Antibody replacements against the sulfur carrier protein ThiS

The target is ThiS from Oceanospirillaceae, a small sulfur carrier in thiamine biosynthesis. Its site takes in the end of a helix and nearby strands and loops. All structures and binding effects here, however plausible, are computed rather than measured.

Target: MRLIINGEPYECRVYPGSLLALLQQLGFLSDDATAFSMRFVVALNQHIISSSRYASTALQEDDCIDVLSVITGG

Starting Fv: VH: QVQLVQSGAEVKKPGASVKVSCKASGYTSTKNWIHWVRQAPGQGLEWIGKIYPLVDEEHFNQKFEDRATLTVDRSTSTVYMELSSLRSEDTAVYYCAKQKIIALDYWGQGTTVTVSS VL: DIQMTQSPSSLSASVGDRVTITCRTSGNAYFLLAWYQQKPGKAPKLLIYNADTLADAVPSRFSGSGSGTDYTLTISSLQPEDFATYYCQHQSGSPFTFGGGTKVEIK

Here is the predicted structure of the unmutated complex.
């Protein structure tokens, strides 16, 4: 699966079943997902996805994922 | 060309702290994990932790979680690793490294930290 | 935490030999495994990522294979410059884990 992560191409070796699985694969979240960060938010195709929906958010080819600072758009 | 340039060697006494710098160039440093890995004399590689500079997300090996601090100066593209309460077993070469996908594709030259009484 | 067991811990081989190094993981690594070469006094260098993908500018005599809990680095024809220590590495989620290393000595 090809994705765009923070504006750069990313080719997944293991097909992630959800945004949660992708964030774990990228190293942003632990495998047990019990410790999530308050430092970033995630946008999927320019729409903010709340952390409660990471596990239920499916991914498609060429989806754009942006990891953004909570404090500023800096 | 991608480069990670680390600060120079340090000699410290037990109980002190050390702060090692890692200056990144040749890529978009804020959008890549920077890892810290150490190697004691004659030993293997030991992962300390990582930081994603864009958002200051930090993860640590539990062994170091209460003694290690990672910080970023985005204006200079520099990441810092601070290790406190130093002991003789902290004598090692400390590396910073850039993550690509799941692997560390570029490494700094290493910083030797010697802890002796 | 996934534990990594490399074998052998050291080996001696001649120039031209086929060398095989193994890395066993305590749980399924799902191909999220990398191999590094380290020469004395130098930083590690990435050889293989995603279990079998050759990193840029790495000679084609290096190859990776494996799945599940068993992964292998192969040097098809050992060269004098391949005298080094080799490490496997895994990341699943946030923790990074290195194998104990394999020292390759050339006779």
């Amino acid at each position: 699966m090809r994705l765009i992560i923070n504006g750069e191409p990313y080719e997944c070796r293991v097909y992630p079943g959800s945004l949660l699985a992708l964030l774990q694969q990228l190293g942003f979240l632990s495998d047990d997902a019990t410790a999530f960060s308050m430092r970033f938010v995630v946008a999927l195709n320019q729409h903010i996805i709340s952390s409660s929906r990471y596990a239920s958010t499916a991914l498609q080819e060429d989806d754009c994922i942006d990891v953004l600072s909570v404090i500023t758009g800096g | 060309q991608v480069q990670l340039v680390q600060s120079g060697a340090e000699v410290k006494k037990p109980g002190a702290s050390v702060k090692v710098s890692c200056k990144a160039s040749g890529y978009t440093s804020t959008k890549n994990w920077i890892h810290w890995v150490r190697q004691a004399p004659g030993q293997g590689l030991e992962w300390i932790g990582k930081i994603y500079p864009l958002v200051d997300e930090e993860h640590f090996n539990q062994k170091f979680e209460d003694r290690a601090t990672l910080t970023v100066d985005r204006s200079t593209s520099t990441v810092y690793m601070e290790l406190s309460s130093l002991r003789s077993e902290d004598t090692a070469v400390y590396y910073c490294a850039k993550q690509k996908i799941i692997a560390l594709d570029y490494w700094g030259q290493g910083t030797t930290v010697t802890v002796s009484s | 935490d996934i534990q990594m067991t490399q074998s052998p811990s050291s080996l001696s081989a001649s120039v031209g030999d086929r060398v095989t190094i193994t890395c066993r993981t305590s749980g399924n690594a799902y191909f999220l495994l990398a191999w590094y070469q380290q020469k004395p006094g130098k930083a590690p260098k990435l050889l293989i990522y995603n279990a079998d993908t050759l990193a840029d500018a790495v000679p084609s005599r290096f190859s990776g294979s494996g799945s599940g809990t068993d992964y292998t680095l192969t040097i098809s024809s050992l060269q004098p410059e391949d005298f080094a220590t080799y490490y496997c590495q895994h990341q699943s989620g946030s923790p990074f884990t290195f194998g104990g290393g394999t020292k390759v000595e050339i006779k």

H: and L: mark the antibody's heavy and light chains, each numbered sequentially, and unprefixed residues are the target's. The baseline is the best design so far.

Round 1 combines H:p.Asp56Gly, H:p.Ile102Thr and L:p.Phe31Tyr. The old residues respectively make a backbone hydrogen bond to Arg39, graze Gln25 and pack on Arg13. The variant is a stronger predicted binder and becomes the baseline. Both Arg39 and Arg13 contacts survive, H:Thr102 packs on Tyr10, and hydrogen bonds appear from H:Val55 to Arg39 and H:Gln99 to Leu26. These gains may explain the result, though no single replacement can be credited.

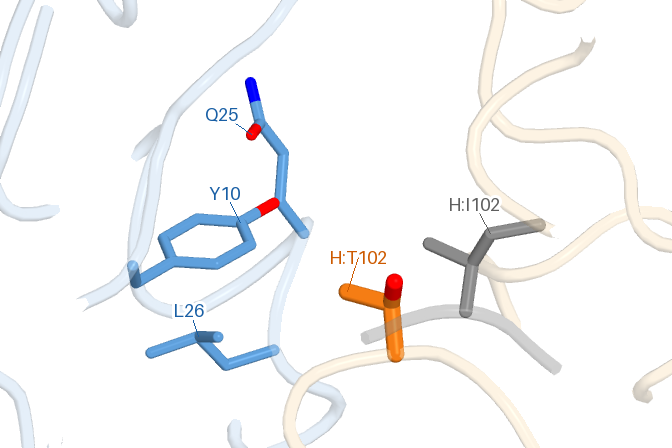
H:p.Ile102Thr near Tyr10, Gln25 and Leu26, with the old side chain gray, the new one orange and target residues blue. Here and below, any dashes link polar atoms that lie close in one sampled model; some don't hold up in repeat predictions, and the text doesn't count them.

Round 2 tries H:p.Glu57Val, H:p.Ile101Gly, L:p.Thr53Arg and L:p.Phe96Trp. H:Glu57 hydrogen-bonds to Ser37 and packs on Phe40, H:Ile101 packs on Tyr10, L:Thr53 brushes Arg13, and L:Phe96 has no steady contact. The set makes for a better predicted binder and is kept. H:Val57 packs on Phe28 and Phe40, and L:Arg53 forms a salt bridge with Glu11, though near the like-charged Arg13. These gains plausibly outweigh reduced Tyr10 packing and losses such as H:Lys50's hydrogen bond to Gly27. L:Trp96 still lacks steady contact.

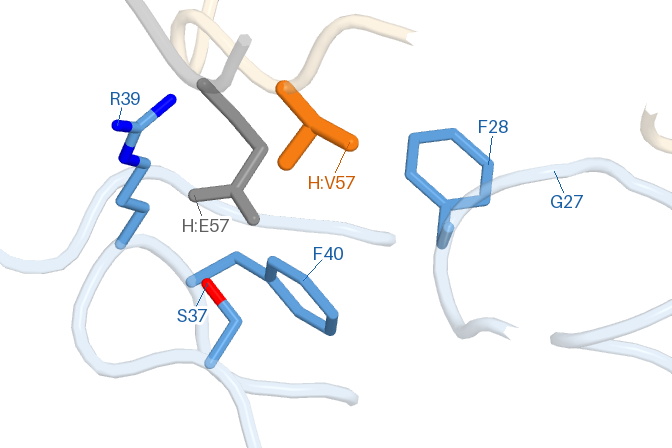
H:p.Glu57Val with Phe28, Ser37 and Phe40.

Round 3 brings H:p.Tyr52Gln, H:p.Gly56Tyr, L:p.Leu32Glu and L:p.Gly93Asn. H:Tyr52 hydrogen-bonds to Asn6 and packs on Phe28, H:Gly56 bonds to Arg39, L:Leu32 grazes Gln25, and L:Gly93 bonds to Gln25 backbone to backbone. This is predicted to leave a much poorer binder, so the baseline stays. The pose shifts, losing the Asn6 and Gln25 bonds and some packing on Phe40 and Ser69. Any of these losses could contribute.

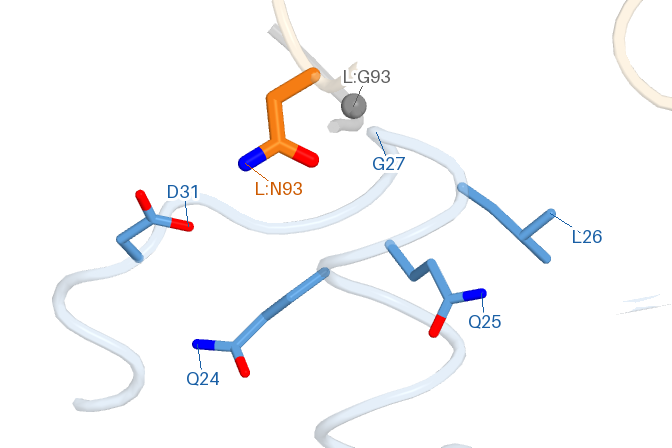
L:p.Gly93Asn with Gln24, Gln25 and Asp31.

Round 4 tests L:p.Arg53Met alone, at the residue paired with Glu11 in CDR-L2. The variant is a weaker predicted binder and is dropped. Methionine only skims Arg13 and cannot form the salt bridge, suggesting that attraction to Glu11 outweighs repulsion from Arg13.

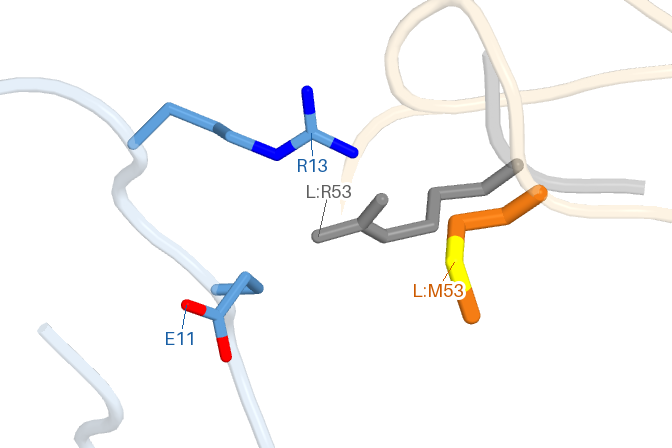
L:p.Arg53Met with Glu11 and Arg13.

Round 5 is L:p.Pro95Leu, at a CDR-L3 position without steady target contact. It makes for a better predicted binder and joins the baseline. Leucine makes no steady contact either, while H:Val57 leaves Phe28, H:His59 stops packing on Gly27, and L:Gly93 loses its Gln25 bond. The contacts do not explain the gain, although removing proline might let the loop settle differently.

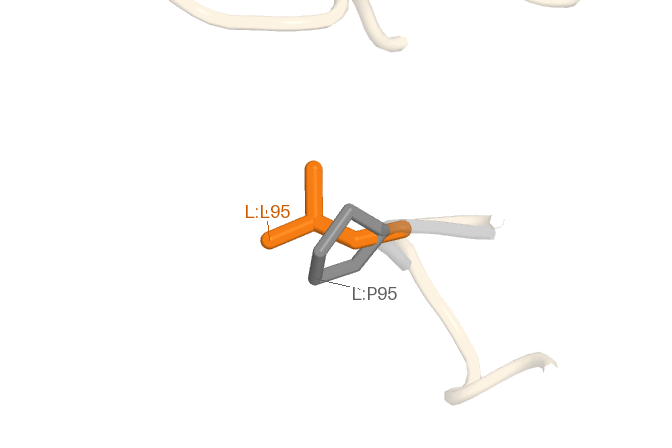
L:p.Pro95Leu, with no target residue close enough to draw.

Round 6 combines H:p.Tyr52Asp, H:p.Leu54Arg, H:p.Val57Ala and L:p.Tyr30Trp. The old residues contact Asn6 and Phe28, Ser69, Phe40, and Val14, respectively. The predicted result is a far poorer binder, which is discarded. No reliable placement emerges. Adding charges and removing nonpolar surface in CDR-H2 probably suits the target's phenylalanines badly, but the effects cannot be separated.

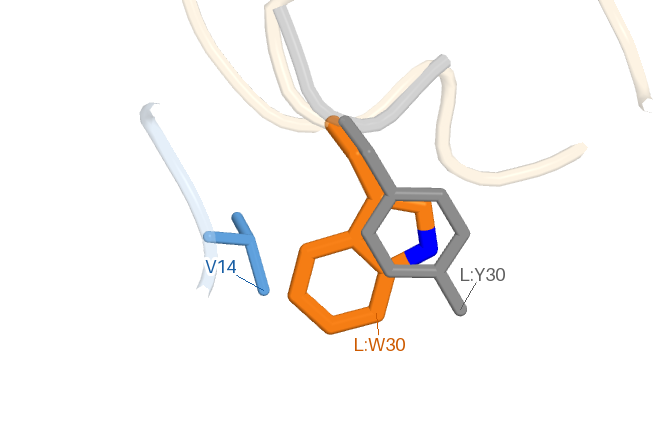
L:p.Tyr30Trp near Val14, with the variant laid onto the earlier pose.

Round 7 tries L:p.Asn50Ile, where asparagine has a backbone hydrogen bond to Arg13. This variant is a weaker predicted binder and is not kept. Isoleucine retains the bond and packs on Glu11 and Arg13, so lost contacts are no explanation. A greasy side chain may simply be a poor neighbor for these charges.

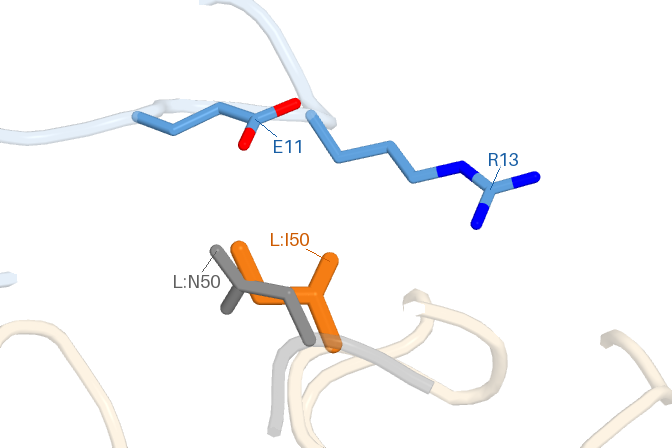
L:p.Asn50Ile with Glu11 and Arg13.

Round 8 is L:p.Gly93Trp, at a glycine lightly touching Gln24 through Gly27. It makes for a far worse predicted binder, and glycine stays. Tryptophan does pack on Gln24 and Gln25, but the loop may need glycine's small size or backbone freedom at this helix end. That would also fit round 3's asparagine.

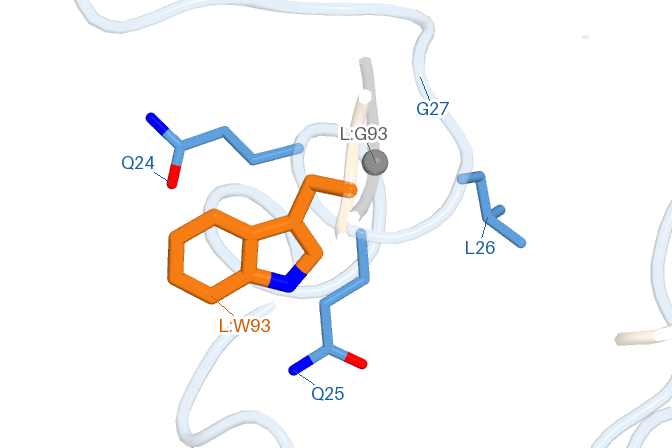
L:p.Gly93Trp beside Gln24 through Gly27.

Round 9 tests H:p.Ala103Arg, at a CDR-H3 residue with no steady target contact. It is predicted to leave a better binder and is carried forward. Arginine makes no steady contact itself, but in CDR-H1, H:Lys31 regains packing on Asn6 and H:Asn32 hydrogen-bonds to Glu8. The benefit therefore looks indirect.

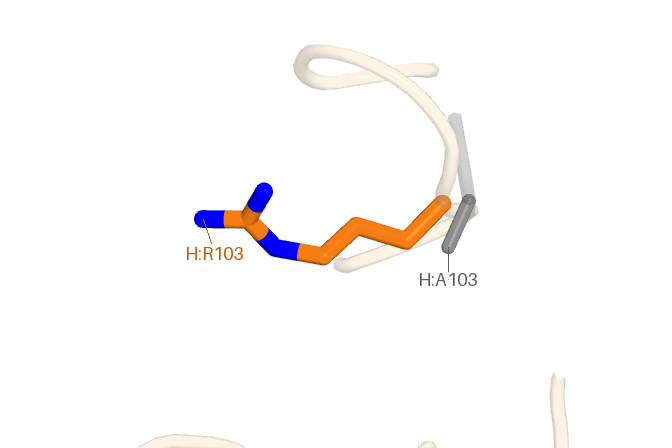
H:p.Ala103Arg, with no target residue near enough to show.

Round 10 is H:p.Trp33Lys. This CDR-H1 tryptophan hydrogen-bonds to the Leu26 backbone and packs on Gly27 and Phe28. The variant is a much weaker predicted binder and is dropped. The model cannot place it with confidence. Lysine can donate a hydrogen bond but lacks the flat, rigid ring that probably anchors the antibody on this loop.

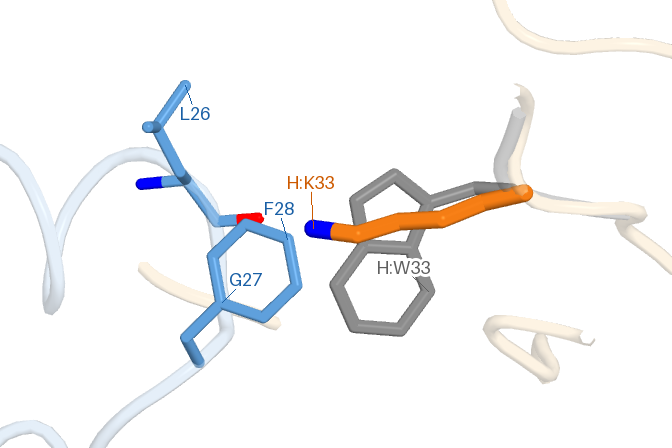
H:p.Trp33Lys with Leu26, Gly27 and Phe28, the variant overlaid on the earlier pose.

Round 11 tries H:p.Lys50Ile, where lysine now only grazes Leu26 and Gly27. It makes for a far worse predicted binder, so lysine remains. Isoleucine has no steady target contact, and the CDR-H1 contacts with Asn6 and Glu8 disappear. Lysine may help position neighboring loops or provide a useful charge near the target's backbone carbonyls.

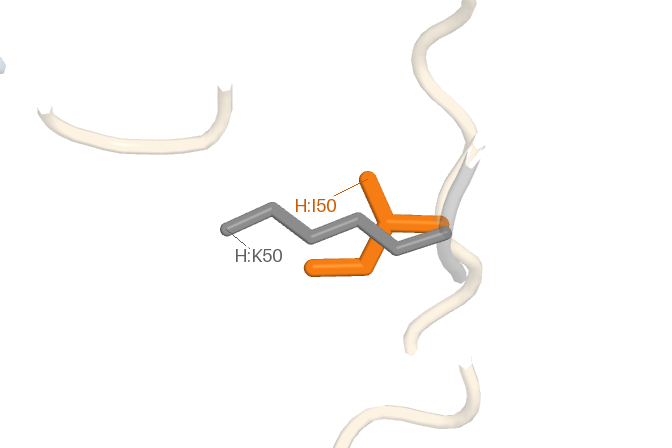
H:p.Lys50Ile, with the old binder laid onto the new pose and no target residue in drawing range.

Round 12 is L:p.Ser94Phe, at a serine that brushes Asp31. It is predicted to leave a poorer binder and is set aside. Phenylalanine only skims Ser30 and Asp31, so the ring probably finds too little packing at this polar edge to repay its exposure.

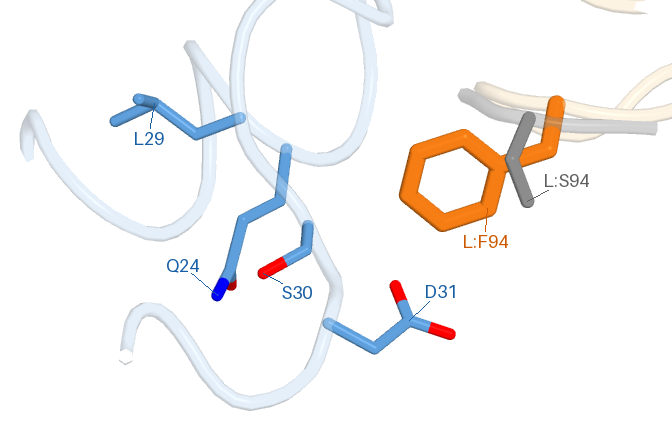
L:p.Ser94Phe near Ser30 and Asp31.

Round 13 combines H:p.Val55Ile, H:p.Gly101Ile and L:p.Tyr30Gly. H:Val55 packs on Arg39, Phe40 and Ser69, H:Gly101 grazes Tyr10, and L:Tyr30 packs on Val14. The variant is a much weaker predicted binder and is not adopted. H:Ile55 adds Phe28 and H:Ile101 packs on Tyr10, but L:Tyr30 and L:Tyr31 no longer supply packing on Val14. The H:Asn32 bond to Glu8 and H:Val57 packing on Phe40 also go. The losses presumably outweigh the gains.

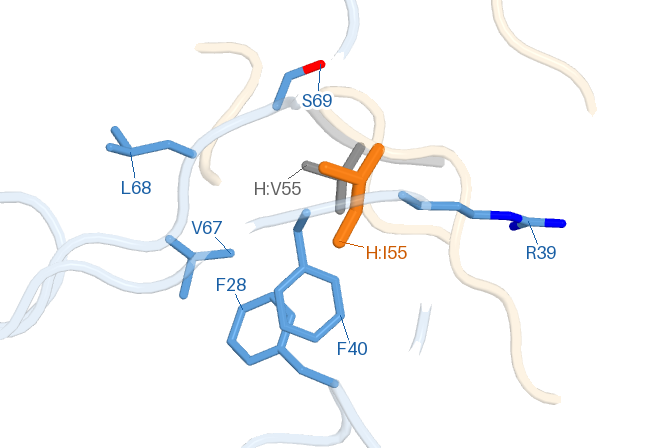
H:p.Val55Ile with Phe28, Arg39, Phe40 and Ser69.

Round 14 tests H:p.Tyr52Ala alone, at the residue contacting Asn6 and Phe28. It makes for a far worse predicted binder and is discarded. No dependable pose is found. Alanine removes both ring and hydroxyl, so the tyrosine appears to be an anchor, and its loss could have contributed in rounds 3 and 6.

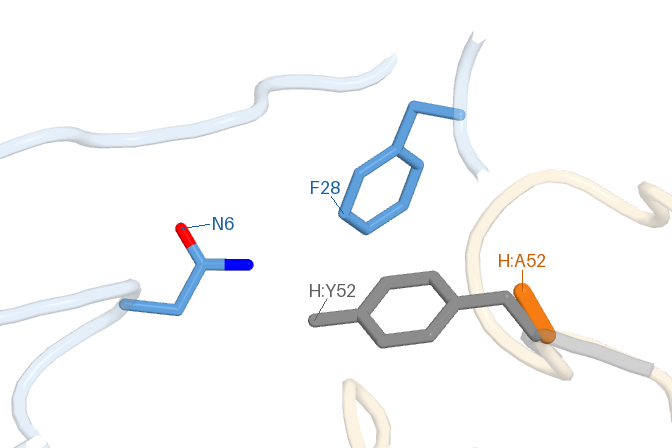
H:p.Tyr52Ala with Asn6 and Phe28, the variant superimposed on the earlier pose.

Round 15 brings H:p.Tyr52Phe, H:p.Gly101Arg, L:p.Tyr30His and L:p.Ser92Arg. H:Tyr52 holds Asn6 and Phe28, L:Tyr30 packs on Val14, and H:Gly101 and L:Ser92 graze Tyr10 and Gln25. These are predicted to leave a much poorer binder, and the baseline stands. The antibody sits elsewhere: H:Phe52 packs on Ile48 and Leu68, L:His30 on Pro9, and H:Arg101 and L:Arg92 pair with Asp63 and Glu8. The new salt bridges apparently cannot replace the original interface. The missing hydroxyl may matter, but it is not tested alone.

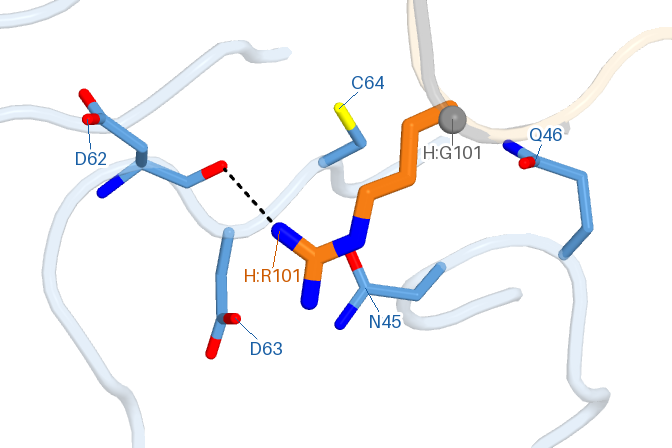
H:p.Gly101Arg with Asn45, Gln46, Asp63 and Cys64, the old binder laid onto the new pose.

Round 16 tries H:p.Val57Glu, H:p.Thr102Ile and L:p.Tyr31Phe, restoring starting residues. The baseline's residues pack on Phe40, on Tyr10, and on Arg13 and Val14, respectively. The variant is a far weaker predicted binder and is dropped. Its placement is too uncertain to read contacts from. The earlier replacements seem to matter as a group, perhaps because later ones depend on them.

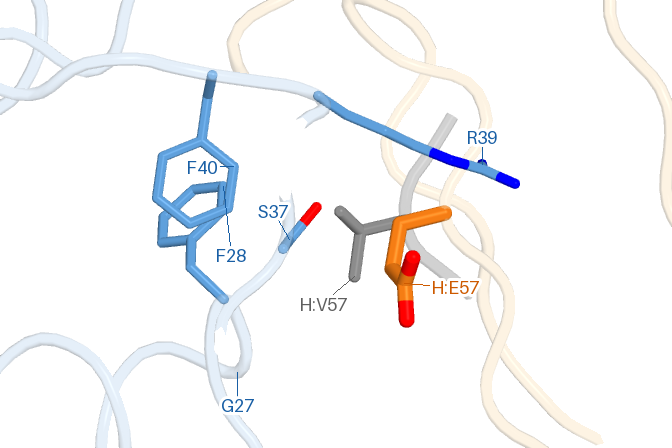
H:p.Val57Glu near Phe28, Ser37 and Phe40, with the variant laid onto the earlier pose.

The best design is the round 9 baseline, carrying the replacements from rounds 1, 2, 5 and 9. It has a confidently modelled interface and is predicted to bind far better than the start.

Final Fv: VH: QVQLVQSGAEVKKPGASVKVSCKASGYTSTKNWIHWVRQAPGQGLEWIGKIYPLVGVEHFNQKFEDRATLTVDRSTSTVYMELSSLRSEDTAVYYCAKQKGTRLDYWGQGTTVTVSS VL: DIQMTQSPSSLSASVGDRVTITCRTSGNAYYLLAWYQQKPGKAPKLLIYNADRLADAVPSRFSGSGSGTDYTLTISSLQPEDFATYYCQHQSGSLWTFGGGTKVEIK

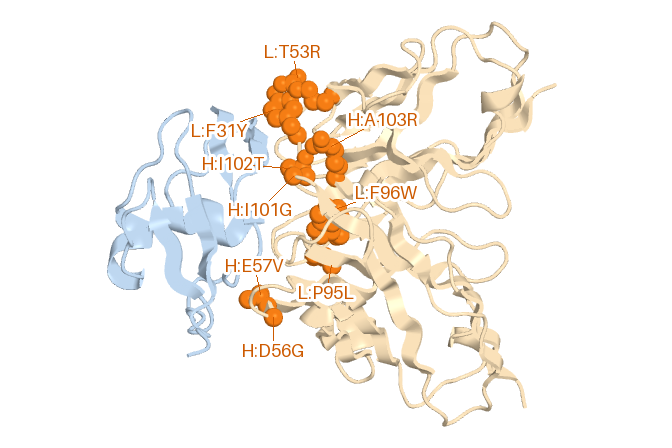
The final complex, with the target pale blue, the binder pale orange and side chains that differ from the start as orange spheres.

For this target, the predictions favor aromatic anchors that also hydrogen-bond: H:Trp33 on Leu26 through Phe28, and H:Tyr52 on Asn6 and Phe28. With less direct evidence, they favor compact nonpolar H:Val55 and H:Val57 on Phe40, H:Thr102 on Tyr10, and L:Tyr30 and L:Tyr31 around Val14. The charged patch suits polar partners, with L:Arg53 for Glu11, and L:Asp52 and L:Asn50 for Arg13. H:Lys50, H:Arg103 and L:Leu95 are favored despite little or no direct contact. The predictions argue against stripping either anchor, putting large rings at L:Gly93 or L:Ser94, or making H:Lys50, L:Asn50 or L:Arg53 nonpolar, even where that adds packing.